Student: This site asks a binder to do two unlike jobs: cover greasy side chains (P84, L87, F96, P97, W104) and satisfy a polar, positively charged loop (K98, G99, K100). The target is a DUF771 domain-containing protein from Jeotgalicoccus, and the binder is a nanobody. Both chains are numbered sequentially from their first residue.
Target: MSGDLSLSLHAERMFVIMSSRGDLMKQFLEVKIEVPDTHVIITKEVYEQLQSQDFTGQYYYMKDLIRLTGRSRTWLNQNFLNQPDILKRIEPFTMFPKGKGSDWIFKATGLREYLENEFLEVLKSS
Starting design: EVQLVESGGGLVQAGGSLRLSCVASGIIIKNFLMAWYRQPPGNERDWVATIVSTYLQYADSVKGRFTVSRDNAKNTLYLQMNSLEPEDTATYYCWDENEDIWGQGTLVTVSS

A model of the two together, with the target as the first chain:
Amino acid sequence: MSGDLSLSLHAERMFVIMSSRGDLMKQFLEVKIEVPDTHVIITKEVYEQLQSQDFTGQYYYMKDLIRLTGRSRTWLNQNFLNQPDILKRIEPFTMFPKGKGSDWIFKATGLREYLENEFLEVLKSS
Amino acid sequence: EVQLVESGGGLVQAGGSLRLSCVASGIIIKNFLMAWYRQPPGNERDWVATIVSTYLQYADSVKGRFTVSRDNAKNTLYLQMNSLEPEDTATYYCWDENEDIWGQGTLVTVSS
Repeated sequence: MSGDLSLSLHAERMFVIMSSRGDLMKQFLEVKIEVPDTHVIITKEVYEQLQSQDFTGQYYYMKDLIRLTGRSRTWLNQNFLNQPDILKRIEPFTMFPKGKGSDWIFKATGLREYLENEFLEVLKSS
Repeated sequence: EVQLVESGGGLVQAGGSLRLSCVASGIIIKNFLMAWYRQPPGNERDWVATIVSTYLQYADSVKGRFTVSRDNAKNTLYLQMNSLEPEDTATYYCWDENEDIWGQGTLVTVSS
């Protein structure tokens, strides 16, 4: 009736389990495979999310603008956020601060598109 | 030295007008974000208005009565205050976002 079949692989064991009534059940092989330290296992959903890079509904602030551009607040104020034509261009996705304690707020999708397509021109002009 | 100096405050009767000035030295204020605040006696500083480039924002309590402007050639920010009310009595401050500095303020007193 019952039999444990043990297969030794490297440091792993495989076995087949059979029903007590002799019925052939679906057979399984259990294999442990080390994931190389240069690799990760992610779900298909996470993979698709990384491919889309969808930032819908997210907001960025001055700290994010500094991080994304690699430029200081002083540089950004002097070369970017004080430029009338640039402010007109970014205004559809930007909330300007009221005063102290209020921050610049950017819709993430708008800011990322702008930085990808147009920000190099700001760098060339500075 | 970087410095903001407000002036133009004084005593005015209700319904009157004043124009405040904020002269900057040691920095160029052209198109930078700047704001006016006011501190009524015994109270916290309240936001009044902000300018960045040509974009203007006003507190609801001053909309239609106050106007912010900037003269880049004089490196000066202005606040035109019309139809003044006793509730506008405060020390008025200008603030520069880029350097995060305040002026020393100018007192406005509106009598009934």

Tutor: One caution first: the structures and the binding outcomes here are all computed estimates, and nobody has measured them. In the starting model, the binder's CDR1 and CDR2 cover most of the greasy part, while W95 and D100 in CDR3 and W47 and W102 in the framework meet the lysine loop.

Student: I only have budget for mutants that improve binding. Does N31T with Q57V qualify? N31 is in CDR1 and Q57 in CDR2.

Tutor: It doesn't; predicted binding goes down. In the working design, N31 hydrogen-bonds to the backbone of the target's N82 and packs against N82 and P84, while Q57 hydrogen-bonds to the backbone of P97. T31 only grazes N82, and V57 has no steady contact. Valine's side chain can't hydrogen-bond, which probably contributes, but the pair can't be separated. The starting design stays.

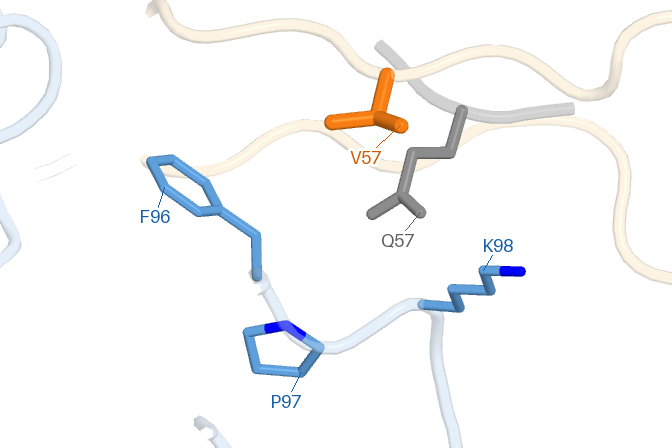
Q57V beside the target's F96, P97 and K98, with the old side chain in gray, the new one in orange and the target in blue. In every panel, a dashed line is a polar contact in that particular model; the discussion ignores those that don't recur across predictions.

Student: Next, V52I in CDR2 with E97Q in CDR3. Does this mutant retain less affinity than the working design?

Tutor: No, it is predicted to hold more. V52 packs against the target's F96 and W104; the larger I52 packs against L87 and W104. E97 gives up a salt bridge with the target's R73, and Q97 only lightly touches N77, P97 and W104. Better filling of the greasy patch by I52 is a plausible reason, but nothing isolates either substitution. Both carry forward.

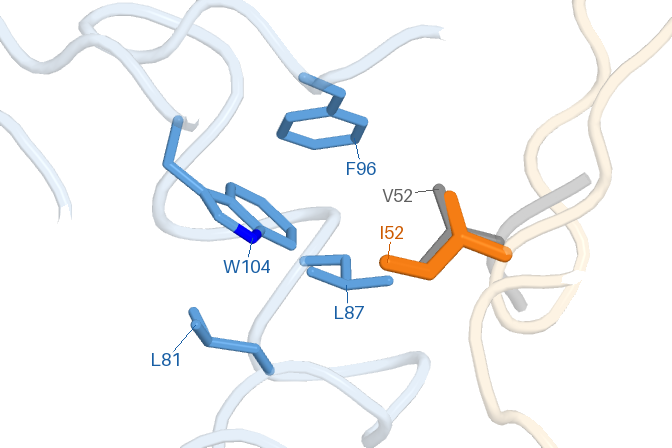
V52I beside the target's L81, L87, F96 and W104.

Student: Would I52Y damage the interface between binder and target?

Tutor: Yes, predicted binding suffers badly. I52 packs against the target's L87 and W104; Y52 keeps L87 and gains F96 but loses W104. Tyrosine is bulkier and carries a polar hydroxyl, so it may suit this greasy spot poorly. I52 stays.

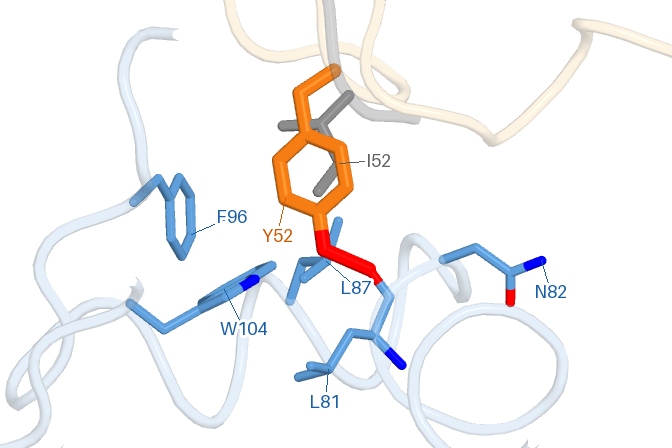
I52Y beside the target's L81, N82, L87, F96 and W104.

Student: Would L33I in CDR1 with I52L qualify as an improvement?

Tutor: It doesn't qualify; binding is predicted to drop sharply. Yet the contacts look richer: I33 keeps the target's P97 and adds W104, L52 keeps L87 and W104 and adds F96, and the binder's Y37 now packs on G99. The contacts don't explain the loss, and the pair hides which substitution matters. The working design is unchanged.

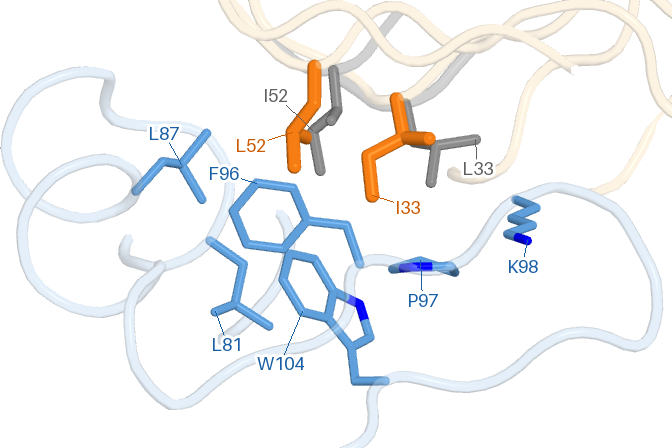
I52L and L33I beside the target's L81, L87, F96, P97, K98 and W104.

Student: Does the I52V, Q97V mutant retain less affinity than the working design?

Tutor: Yes, far less, by prediction. I52's packing on the target's L87 and W104 and Q97's light touches on N77, P97 and W104 are replaced by side chains the model can't place reliably. Valine is smaller than isoleucine, so position 52 may fill the patch less well, but Q97V changed too. Neither is kept.

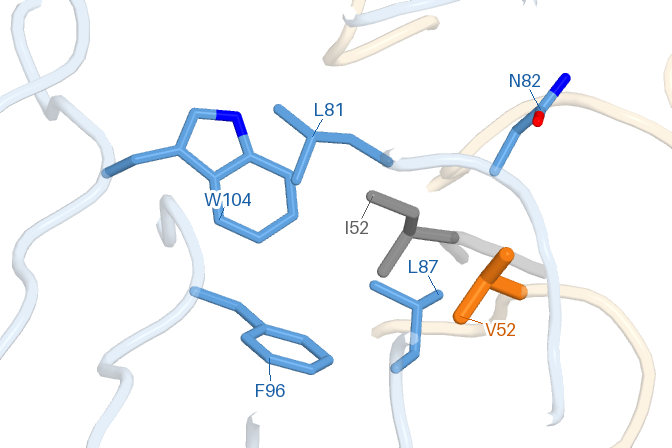
I52V beside the target's L81, N82, L87, F96 and W104.

Student: Would F32E in CDR1 with T50E in CDR2 damage the interface?

Tutor: No, binding is predicted to hold about level. F32 packs against the target's N77, Q78 and N82, and E32 finds no steady partner. T50 packs on K98 and hydrogen-bonds to its backbone; E50 still packs there but hydrogen-bonds to the backbone of G99. I52 also gains F96. Either both changes are tolerated or one offsets the other. With no gain, F32 and T50 remain.

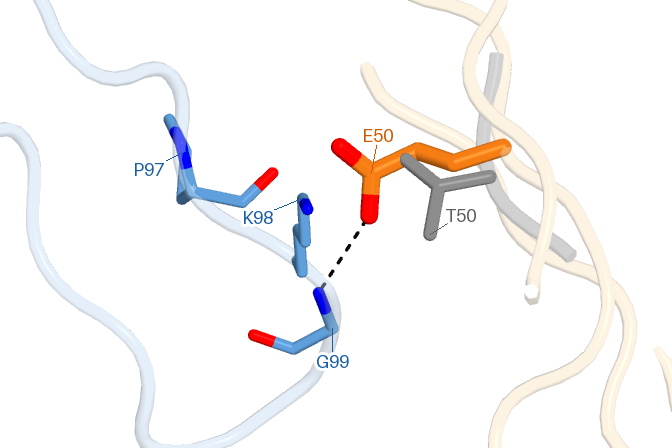
T50E beside the target's P97, K98 and G99.

Student: Does L33R qualify as an improvement?

Tutor: It doesn't; predicted binding is flat. L33 packs on the target's P97. R33 does too, and adds hydrogen bonds to the backbones of K98 and G99. Elsewhere, I52 trades L87 for P97, and W95 stops packing on G99. Those losses may cancel the new hydrogen bonds, since arginine also brings positive charge close to lysines. L33 stays.

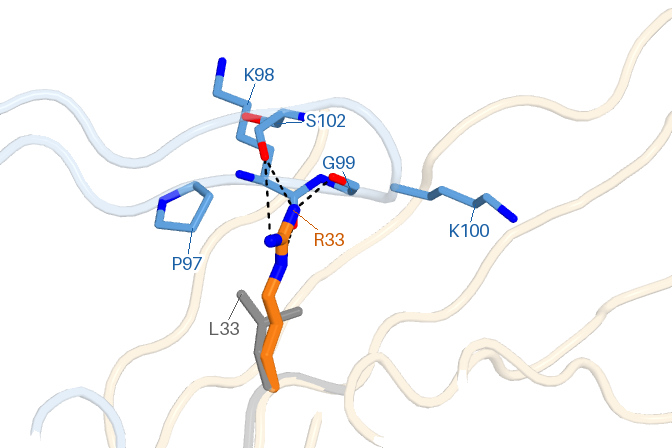
L33R beside the target's P97, K98, G99, K100 and S102.

Student: Then Y55I with Q57K, both in CDR2. Does this mutant retain less affinity?

Tutor: Yes, much less, by prediction. Y55 packs on the target's E91 and F96; I55 keeps only F96. Q57's hydrogen bond to the backbone of P97 disappears, and K57 makes no steady contact. A lysine near the target's K98 probably doesn't help, though the blame can't be divided. Y55 and Q57 stay.

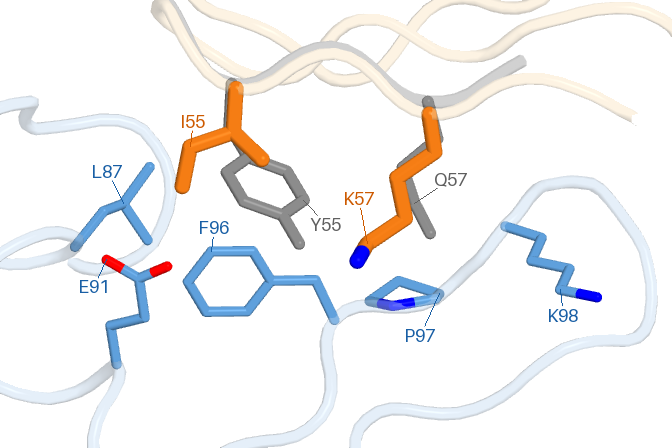
Y55I and Q57K beside the target's L87, E91, F96, P97 and K98.

Student: Would T50W with W95Q damage the interface?

Tutor: Yes, severely, by prediction. T50 holds the target's K98, and W95, in CDR3, packs on G99 and K100. Neither W50 nor Q95 can be placed with confidence. A large ring at 50 and the loss of one at 95 could each hurt, and the pair doesn't say which does. The working design stands.

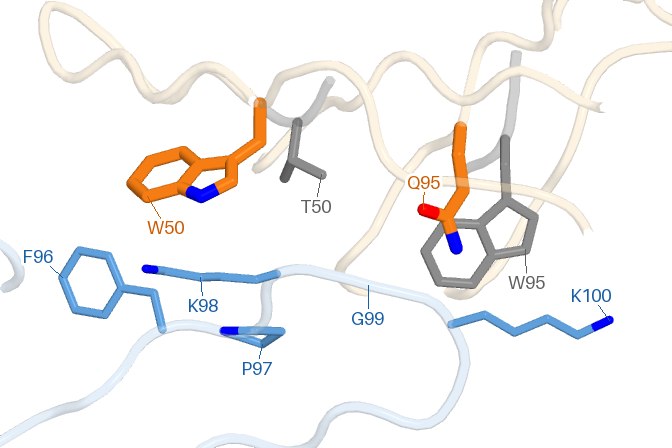
T50W and W95Q beside the target's F96, P97, K98, G99 and K100.

Student: T50D alone, then: does it qualify?

Tutor: It doesn't; predicted binding goes down. D50 still packs on the target's K98 but, like E50 earlier, hydrogen-bonds to the backbone of G99 instead of K98. Adding negative charge beside lysines evidently isn't enough in the model, and the contacts don't show why. T50 stays.

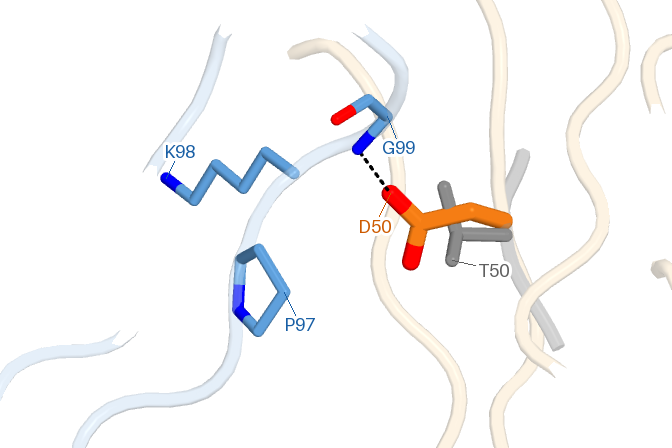
T50D beside the target's P97, K98 and G99.

Student: Does W95G with D100E, both in CDR3, retain less affinity than the working design?

Tutor: Yes, far less, by prediction. W95 packs on the target's G99 and K100, and D100 forms a salt bridge with K100. Neither replacement has a dependable modelled position. Glycine has no side chain to pack, a likely part of the loss, while E100 keeps the charge but is longer. Their shares can't be separated, and both originals stay.

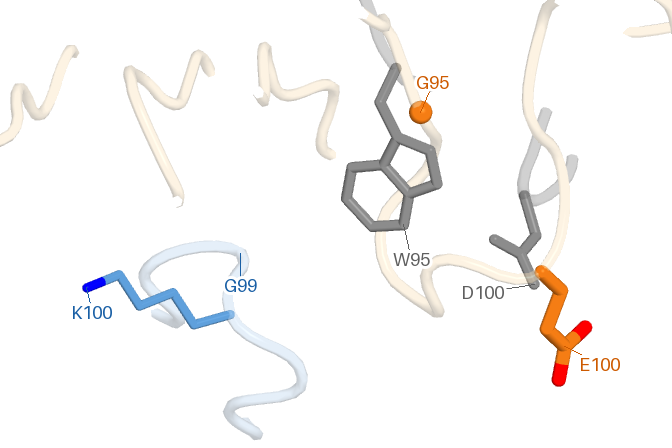
W95G and D100E beside the target's G99 and K100.

Student: Would N31D damage the interface?

Tutor: No, binding is predicted to hold about level. N31 packs on the target's N82, and so does D31, which is nearly the same size. I52 gains F96 and P97, without a clear predicted benefit. N31 stays.

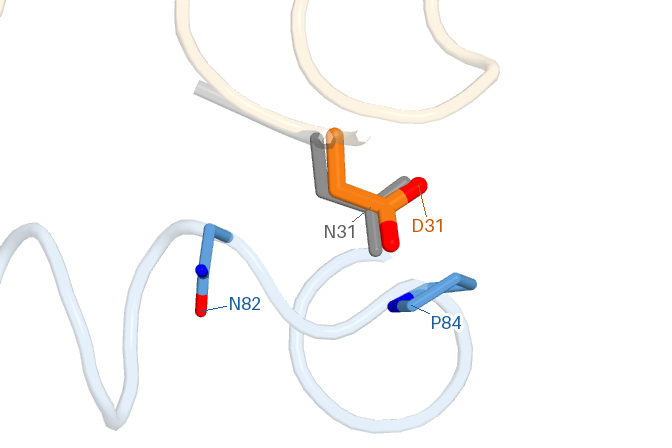
N31D beside the target's N82 and P84.

Student: Back to position 52. Does I52F qualify?

Tutor: It doesn't; predicted binding goes down. F52 keeps the target's L87 and W104 and adds F96, so contact number isn't the explanation. The flat, bulkier ring may simply fit less well than isoleucine. I52 stays.

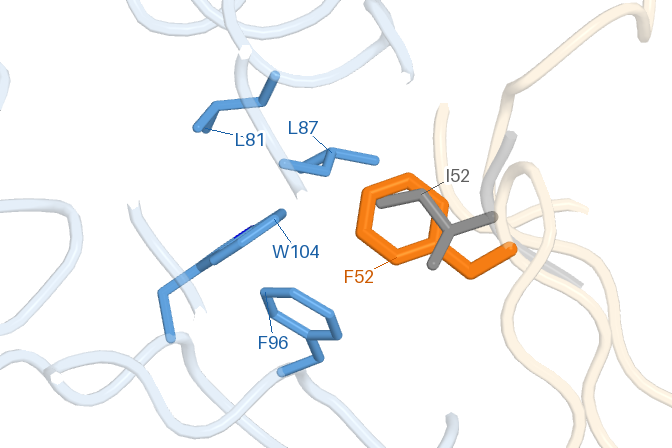
I52F beside the target's L81, L87, F96 and W104.

Student: Does S53R, in CDR2, retain less affinity?

Tutor: Yes, far less, by prediction. S53 lightly touches the target's N82, Q83, P84 and L87; R53 packs on N82. Meanwhile N31 loses N82, F32 loses Q78, and Y37's hydrogen bond moves from the backbone of K100 to those of K98 and G99. A long, charged side chain probably crowds out its neighbours here. S53 stays.

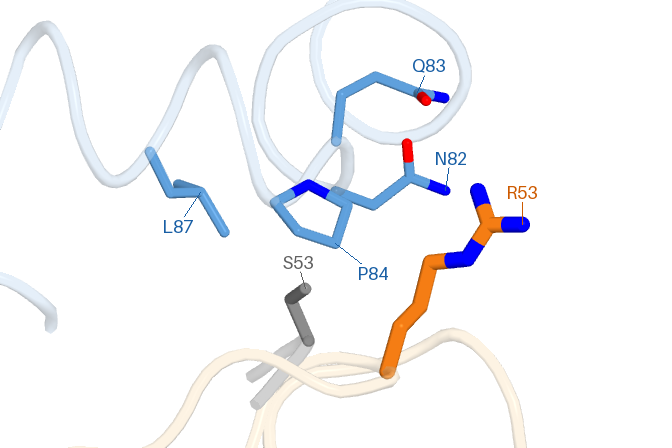
S53R beside the target's N82, Q83, P84 and L87.

Student: Would I52S damage the interface?

Tutor: Yes, badly, by prediction. I52's packing on the target's L87 and W104 gives way to a serine with no reliable placement. Serine is small and polar, a poor match for a greasy patch. I52 remains.

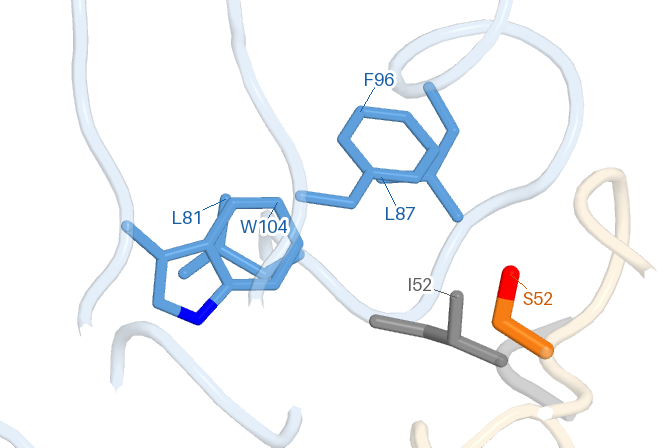
I52S beside the target's L81, L87, F96 and W104.

Student: Does S53N qualify?

Tutor: It doesn't; predicted binding goes down. That is despite N53 hydrogen-bonding to the backbone of the target's N82 and packing on P84, while I52 gains F96. The contacts don't account for it; the extra size may be unwelcome. S53 stays.

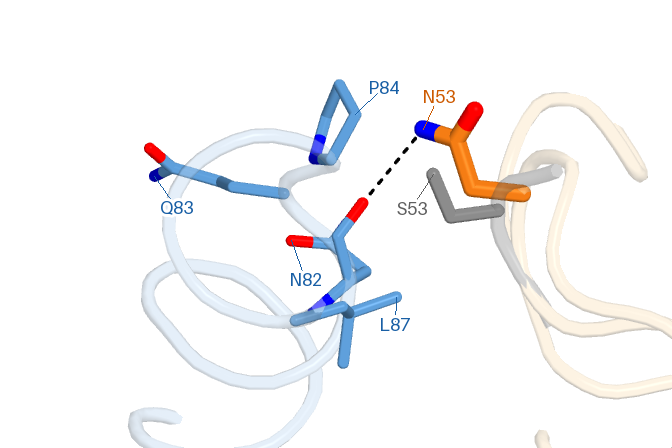
S53N beside the target's N82, Q83, P84 and L87.

Student: And W95F: does it retain less affinity than the working design?

Tutor: No, it is predicted to hold more. F95 still packs on the target's G99 and K100, as W95 did. Around it, L33 gains K98, I52 gains P97, and S53 packs on N82. A smaller ring that stays aromatic may let the neighbours settle closer. W95F carries forward.

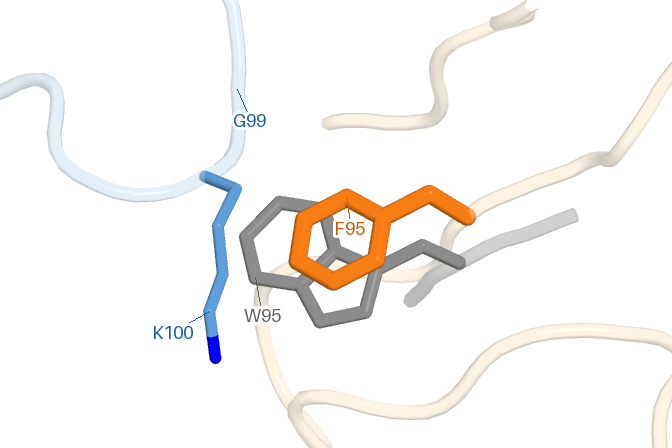
W95F beside the target's G99 and K100.

Student: So where does the working design end up?

Tutor: With V52I, E97Q and W95F, the best of the series. It is predicted to bind better than the start, and its modelled interface is moderately confident.
Final design: EVQLVESGGGLVQAGGSLRLSCVASGIIIKNFLMAWYRQPPGNERDWVATIISTYLQYADSVKGRFTVSRDNAKNTLYLQMNSLEPEDTATYYCFDQNEDIWGQGTLVTVSS

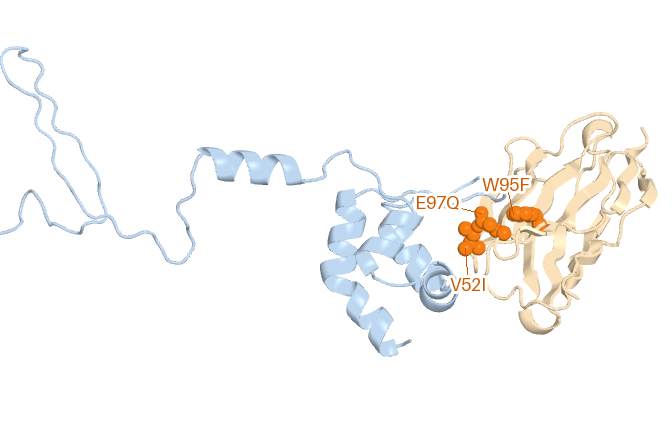
The whole final complex, with the target in pale blue, the binder in pale orange and the side chains that differ from the start as orange spheres.

Student: What does this target want from a binder, then?

Tutor: The predictions favor isoleucine at 52, against the target's L87, F96, P97 and W104. Tyrosine, phenylalanine and serine each do worse there alone; leucine and valine do worse only in pairs, so that evidence is softer. At 95 they favor an aromatic ring over G99 and K100, phenylalanine above tryptophan; glutamine and glycine fail, though each with a partner substitution.

Keep 53 small: asparagine and arginine both lose. Keep threonine at 50 for K98, since aspartate alone is worse. Y55, Q57 and D100 look worth keeping for F96 and E91, the P97 backbone and K100, but they were changed only in pairs. Positions 31 and 33 are more forgiving, accepting aspartate and arginine without gain. Above all, avoid judging by contact count: several mutants gain contacts and are still predicted to bind worse.